Biochemist: The target is an ArsR family transcriptional regulator from Tistrella: MTERDLTDRMDPAAGRRLAILRILIDQDGAANESVIGTNLWALQYRGLASAPDTVRADLDHLRDAGLVRTDWYRGMVMGAEITPRGRLYLRRQVPAVPGVAYPLIGD

The starting nanobody, numbered sequentially along its chain, is: QVQLQESGGGLEQPGGSLRLSCATSGVINRNWIMGWYRQAPGKQRELVATFFAPIYIDYADFVEGRFTISRDNAKNTVYLQMNGLRPEDTAVYYCHASKFRLFRRPGEDYWGQGTQVTVSS

Here is the predicted structure of the unmutated complex.
């Protein structure tokens, strides 16, 4: 486990972004921002941590890392779809990226 | 398996009301896109209303505020309240469901068998 991995695990945003990837898997690969926010809230990311602006910023981060694709569904709601690279990330089969927690072995 | 069963169709007079119900089997959650379509004889199937996120609803222009789509997740049921019925609303109404996707894949749409709505002229 690298120093960056430890730093990311201490960062609540990095943990939240990993949780978003898991939420997408649970939703058969794709979800809109409202579903993501509700699931984050249920995972104890409360208040601003599951607010629409925070979810959108997290999705932008994950998109920039190549782990999800995003677009505006019907021009009104942001949606995300996990990429093949994002699925490999959850299996530790691609390198860790900054600002996204890396899954523990056995996750 | 997801299955959709429509009910609530029938014969009505102009200006009347009907409520269509779509009972679902299987798991429907807030990530599912639900909607109503209709098809009159000799015409293509057309969107009436779609519920594509918890607070986002899209209606076809011809609805003109007369119809309301709603959803009861506890009962796994989607409704279409139809008010101000007109003869041109005569059609078979179909319930539609799909999982949310940005990039559509074939074979992930689910349709009911339809319920007839007839509005006398």

Structural biologist: Every structure and outcome here is a prediction, and none rests on a binding measurement.

Biochemist: What does R30P+F100D do to the nanobody?

Structural biologist: Predicted binding is greatly reduced. In the parent, the binder's R30 in CDR1 rests against target T38, while F100 in CDR3 lies on target A30, A31, N32, Y73 and G79. The variant cannot be placed reliably, so its contacts are unknown. Aspartate probably suits that uncharged patch poorly, and proline may also distort CDR1.

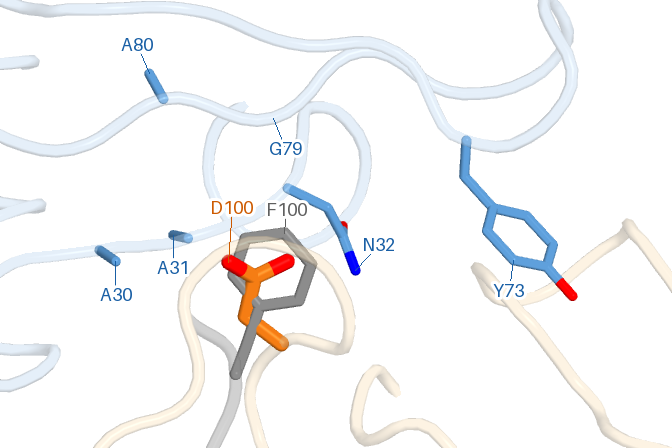
F100D is shown near target A30, A31, N32, Y73 and G79, with the old side chain gray, the new one orange and target residues blue. Throughout, dashed lines are the polar contacts of just the one model drawn; the description keeps to bonds found in a majority of the models.

Biochemist: How about F100I+R101L?

Structural biologist: It scores far below the parent, with no dependable binding geometry. The parent's R101, in CDR3, forms a salt bridge with target D28 and a hydrogen bond to its backbone. A leucine side chain can do neither, and isoleucine may not cover the surface under the flat F100 ring.

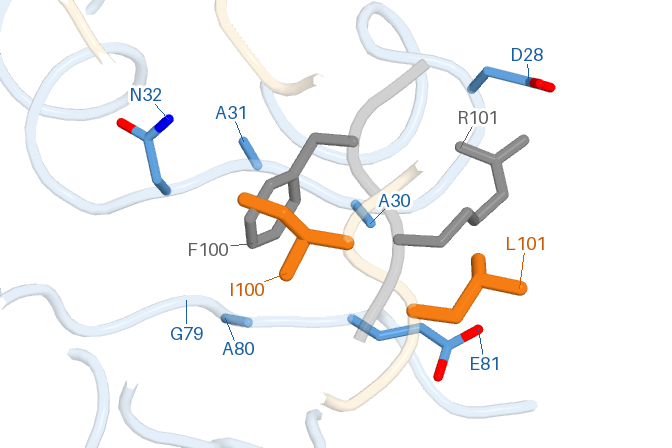
F100I+R101L is shown with target D28, A30, A31, N32 and G79.

Biochemist: And Y56V+L102H?

Structural biologist: By the model, it is much less likely to bind. The parent's Y56 in CDR2 touches target M76 and V77, and its L102 in CDR3 nestles against target strand residues T70, D71, G79, A80 and E81. No reliable complex emerges, so I can only infer that valine loses reach or that polar histidine fits the leucine site badly.

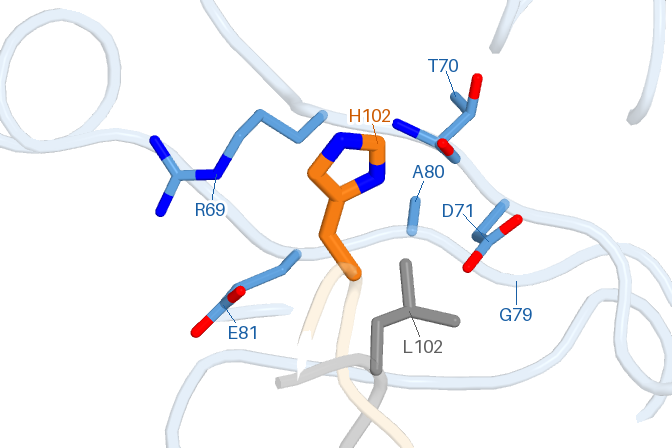
L102H is shown among target T70, D71, G79, A80 and E81.

Biochemist: What happens with N31T+P54L?

Structural biologist: The modelled interface deteriorates sharply, leaving the binder's position uncertain. The parent's N31 in CDR1 touches target Q27, A31 and V35 and hydrogen-bonds to the backbone of A30 and N32. Threonine may be too short to reproduce those bonds. Replacing P54, which meets target S34, could also loosen CDR2.

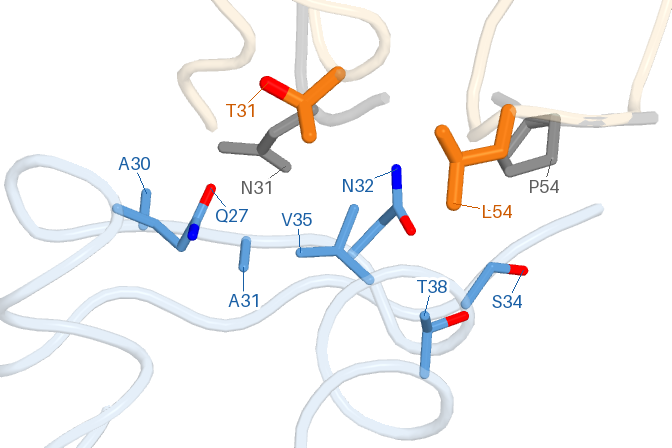
N31T+P54L is shown beside target Q27, A30, N32, S34 and V35.

Biochemist: Where does D58Y+R101V land?

Structural biologist: Far below the parent. It removes the charges behind the salt bridges from binder D58 in CDR2 to target R74 and from binder R101 to target D28. That is a plausible cause, though there is no trustworthy structure of the variant to inspect.

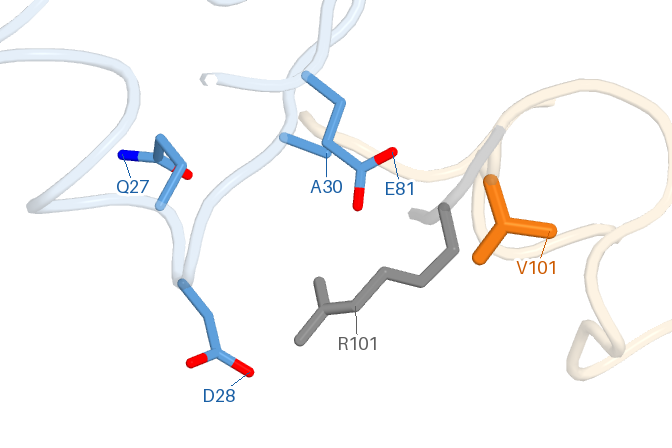
R101V is shown with target Q27, D28, A30 and E81.

Biochemist: What about N29M+A53L?

Structural biologist: Predicted binding is reduced, and the new contacts are unresolved. Methionine is a poor substitute for N29 in CDR1, which hydrogen-bonds to target Q27. The binder's A53 in CDR2 just grazes target N32 and V77, so leucine may need more room than is available.

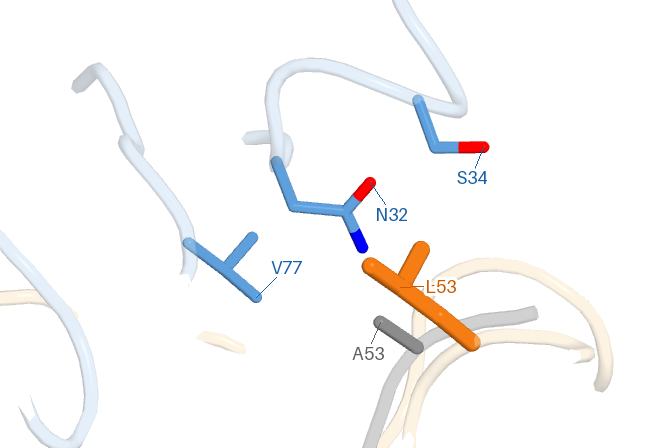
A53L is shown next to target N32, S34 and V77.

Biochemist: How does Y56D+R105N fare?

Structural biologist: The modelled interaction gets much weaker, with no settled arrangement. The parent's R105 in CDR3 has no lasting target contact, whereas Y56 leans on target M76 and V77. Putting a carboxylate by those nonpolar side chains could be costly, but an indirect role for R105 cannot be excluded.

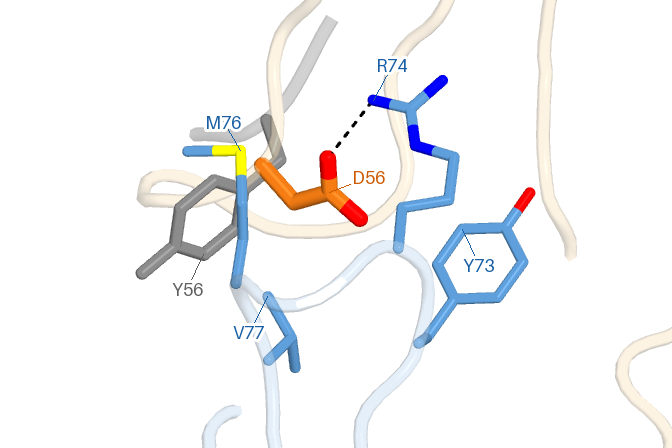
Y56D is shown with target Y73, R74, M76 and V77.

Biochemist: And F52H+F100L?

Structural biologist: This variant scores far below the parent. The binder's F52 in CDR2 sits against target Y73, R74, M76 and V77, and its F100 also touches Y73. The variant's placement is unreliable, but a more polar ring at 52 and a smaller side chain at 100 plausibly weaken the packing around that tyrosine.

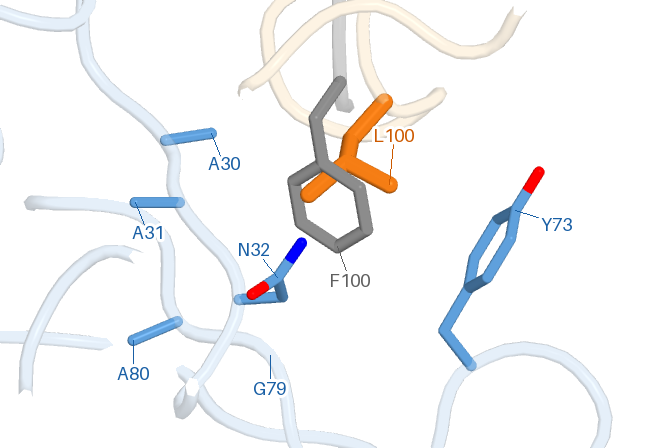
F100L is shown near target A30, A31, N32, Y73 and G79, with the variant laid onto the parent's pose.

Biochemist: What does P54H+R101K give?

Structural biologist: A design that is less likely to bind, by the model, and whose contacts cannot be assigned. Lysine keeps the positive charge but may not match arginine's hydrogen bonding to target D28. Histidine replacing the proline beside target S34 could equally be responsible.

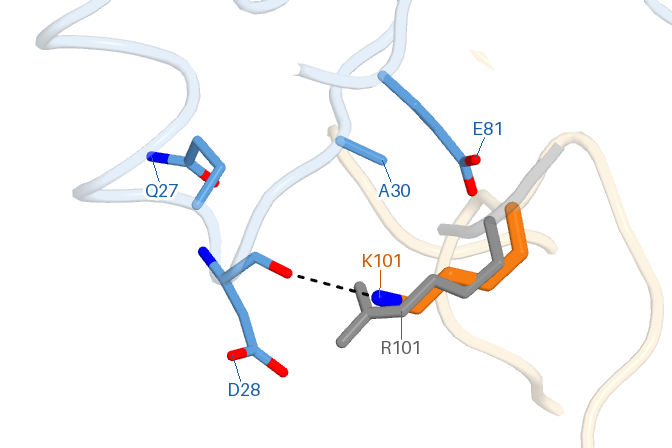
R101K is shown beside target Q27, D28, A30 and E81.

Biochemist: How about F100N+L102Y?

Structural biologist: Predicted binding is sharply reduced, and no convincing complex forms. Asparagine offers little nonpolar surface to the patch around target A30, A31 and G79, while tyrosine may be too bulky for the leucine's place by target T70 and A80.

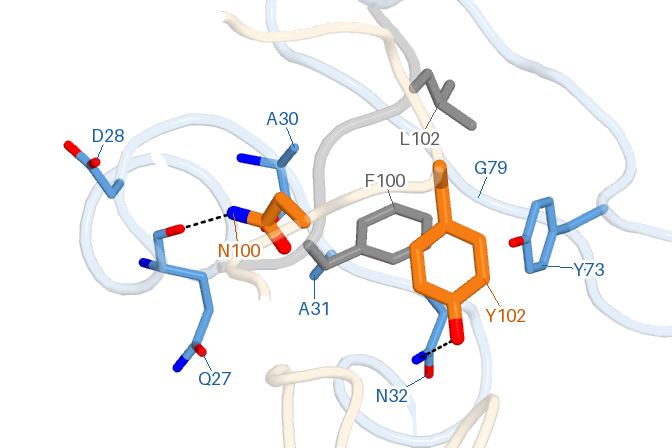
F100N+L102Y is shown with target D28, A30, A31, N32, Y73 and G79.

Biochemist: What happens with T50D+F100W?

Structural biologist: The modelled interaction gets weaker. In CDR2, T50 only brushes target R74, whereas D50 forms a salt bridge with it and a hydrogen bond to target Y73. W100 keeps target Y73 and G79 but trades A30, A31 and N32 for D71 and A80. Binder N31 also loses target Q27, although new polar contacts appear, including a salt bridge from binder R101 to target E81. The gains perhaps fail to make up for the lost phenylalanine packing.

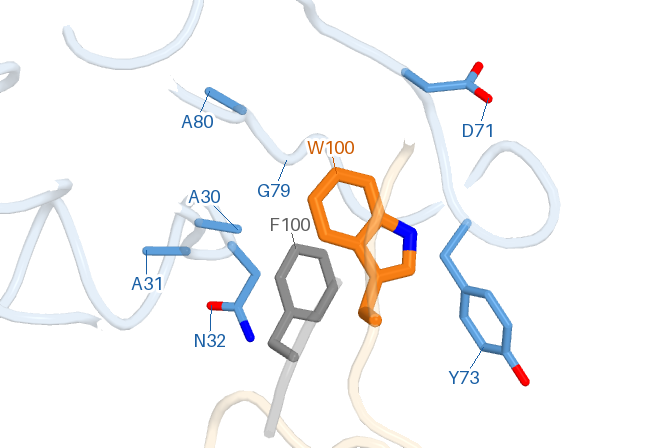
F100W is shown among target A30, A31, N32, D71, Y73, G79 and A80.

Biochemist: And F100S+L102S?

Structural biologist: It is far less likely to bind, according to the model, which finds no clear docking arrangement. Both hydrophobic CDR3 side chains around target G79 shrink to small polar ones, which presumably leaves too little to fill that surface.

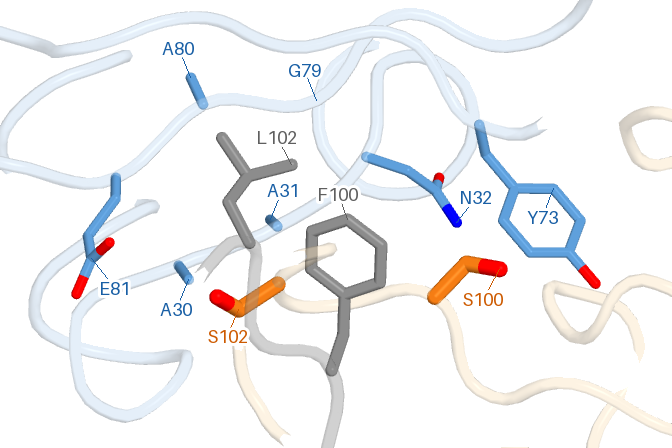
F100S+L102S is shown with target A30, A31, Y73, G79, A80 and E81.

Biochemist: What about L102I+F103T?

Structural biologist: Predicted binding is improved, and this variant becomes the parent. I102 keeps leucine's contacts with target T70, D71, A80 and E81, though not G79. Where F103 leans on target R69, T103 hydrogen-bonds to target E81 through both backbone and side chain, which may secure CDR3 against the strand.

Elsewhere, binder R30 gains hydrogen bonds to target N32 and S34, and binder F52 trades target R74 for N32. Binder N31 loses target Q27, and binder D58 loses its salt bridge to R74. Neither mutation can be credited alone.

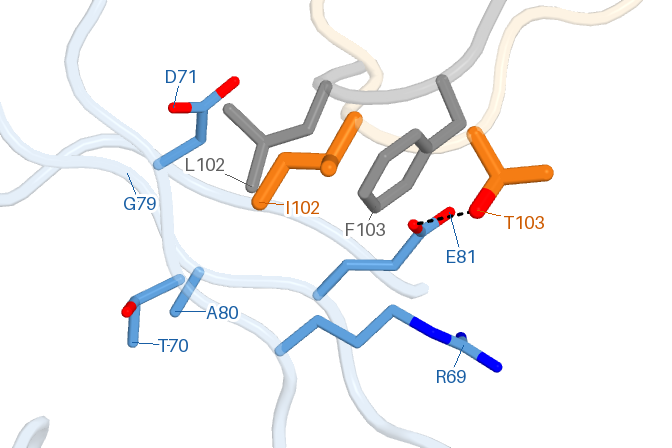
L102I+F103T is shown against target R69, T70, D71, A80 and E81.

Biochemist: On that parent, what does R30N+P54K do?

Structural biologist: The modelled interaction gets stronger, so both mutations carry forward. The binder's N30 keeps the backbone hydrogen bond to target N32 but gives up arginine's bonds to target S34 and T38. P54 by now only skims S34, and K54 has no persistent partner. The contacts do not explain this gain.

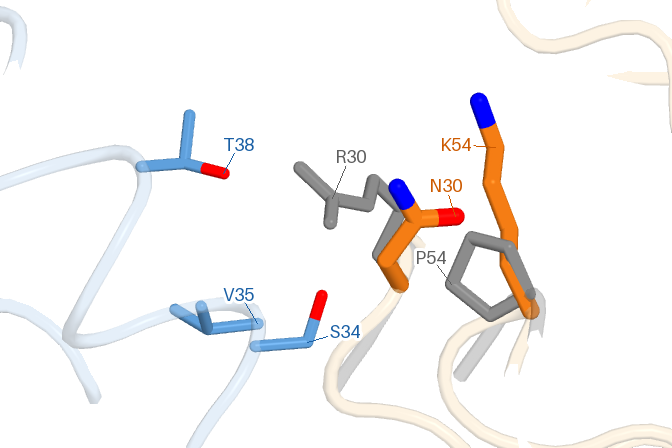
R30N+P54K is shown near target S34, V35 and T38.

Biochemist: How does N30Q+T103I compare?

Structural biologist: It scores below the parent. Binder Q30 preserves the backbone bond to target N32. I103 keeps the backbone bond to target E81 and lies against R69 and E81, but lacks threonine's side-chain hydrogen bond. Binder I102 gains target R69, while F100 loses target A30. The missing hydroxyl may matter more than the added packing.

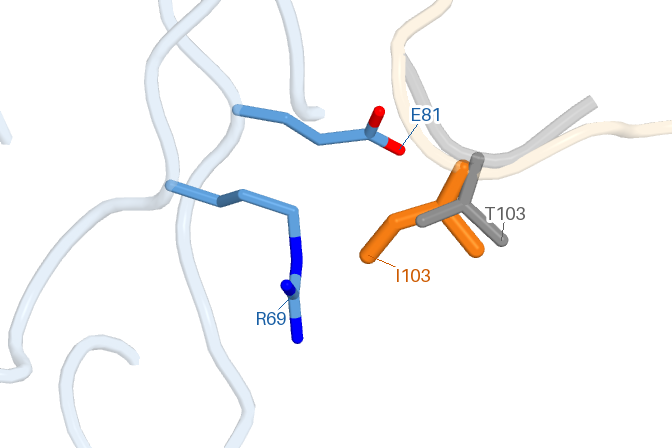
T103I is shown with target R69 and E81.

Biochemist: And Y56D+I102K?

Structural biologist: The modelled interface deteriorates greatly. D56 retains the tyrosine's current contacts with target Y73, R74 and M76 and adds a salt bridge to R74. K102, however, leaves target T70, D71, A80 and E81 to touch only R69, and binder T103 loses its backbone bond to E81. New salt bridges from binder D58 to target R74 and binder R101 to E81 do not rescue it. I suspect the vacated isoleucine site, though Y56D may contribute.

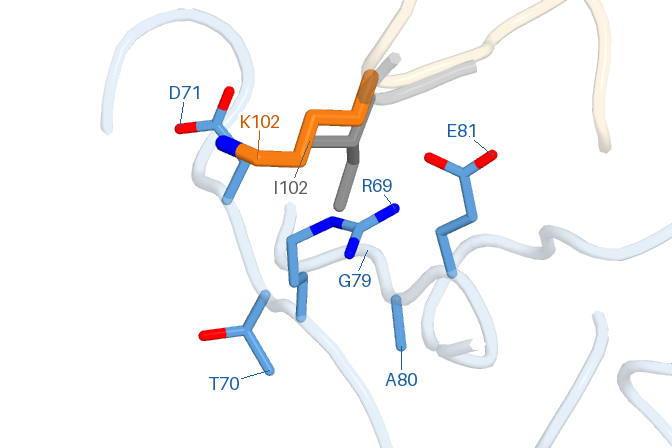
I102K is shown with target R69, T70, D71, A80 and E81.

Biochemist: What comes of Y56T+D58E?

Structural biologist: By the model it is more likely to bind, and it becomes the parent. T56 keeps only a glancing contact with target M76, but the binder's neighboring I57 takes up the packing against target Y73, R74 and M76. E58 forms a salt bridge with R74, where the parent's D58 has no stable contact. Glutamate's extra reach and the repacking of CDR2 could both help.

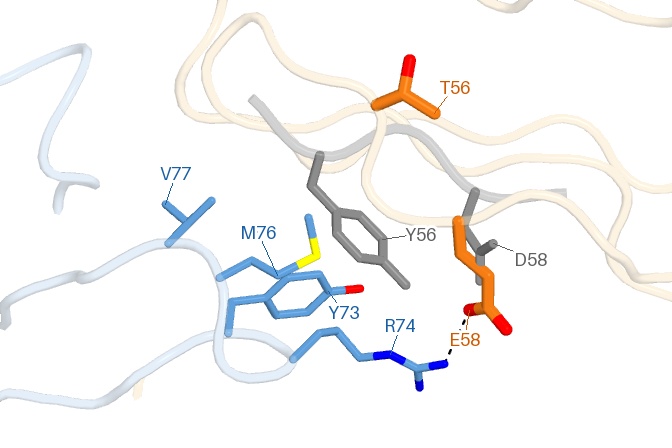
Y56T+D58E is shown beside target Y73, R74, M76 and V77.

Biochemist: What does N30G+T103S do?

Structural biologist: Predicted binding is greatly reduced. Yet binder G30 keeps the backbone bond to target N32, and S103 keeps the backbone and side-chain bonds to target E81, so the contacts offer no explanation. Glycine and unbranched serine might make the loops too flexible, but that is conjecture.

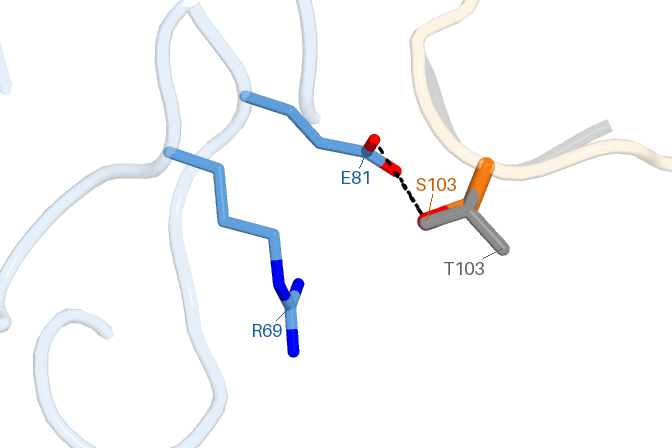
T103S is shown next to target R69 and E81.

Biochemist: Which design comes out best overall?

Structural biologist: The one carrying R30N+P54K+Y56T+D58E+L102I+F103T, which scores far above the start and has a confidently predicted interface. Its sequence is: QVQLQESGGGLEQPGGSLRLSCATSGVINNNWIMGWYRQAPGKQRELVATFFAKITIEYADFVEGRFTISRDNAKNTVYLQMNGLRPEDTAVYYCHASKFRITRRPGEDYWGQGTQVTVSS

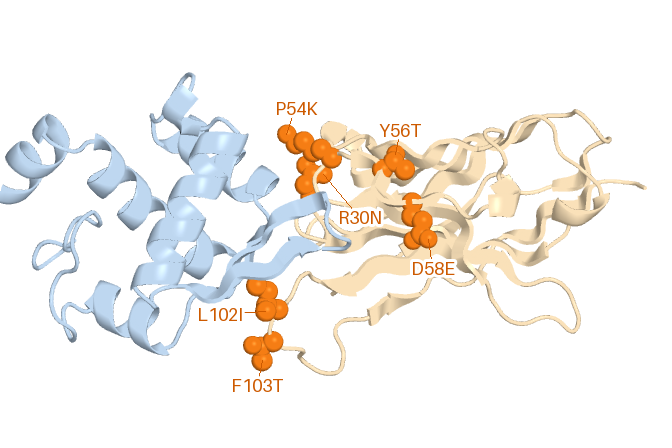
The whole final complex is shown with the target pale blue, the binder pale orange and the side chains that differ from the start as orange spheres.

Biochemist: So what does this target want from a binder?

Structural biologist: The mutations all come in pairs, so preferences at single positions are inferences. In CDR3, the predictions favor phenylalanine at 100 over target A30, A31 and G79, and a branched hydrophobic residue such as isoleucine at 102 against the strands around target T70 and A80. Polar contacts flank this packing: threonine at 103 bonds to target E81, and the binder's positive K99, R101 and R105 pair with target D28.

In CDR1, they favor asparagine at 31 for bonding to the backbone of target A30 and N32, while asparagine at 30 contributes through its own backbone. In CDR2, they favor nonpolar F52, A53, I55 and I57 across target Y73, M76 and V77, with glutamate at 58 reaching target R74.

They disfavor variants that replace F100 or R101, even conservatively, put polar or charged residues at 102, or combine glycine at 30 with serine at 103. Above all, they favor keeping the hydrophobic CDR3 contacts seated, since variants that disturb them score below their parents even when they gain salt bridges.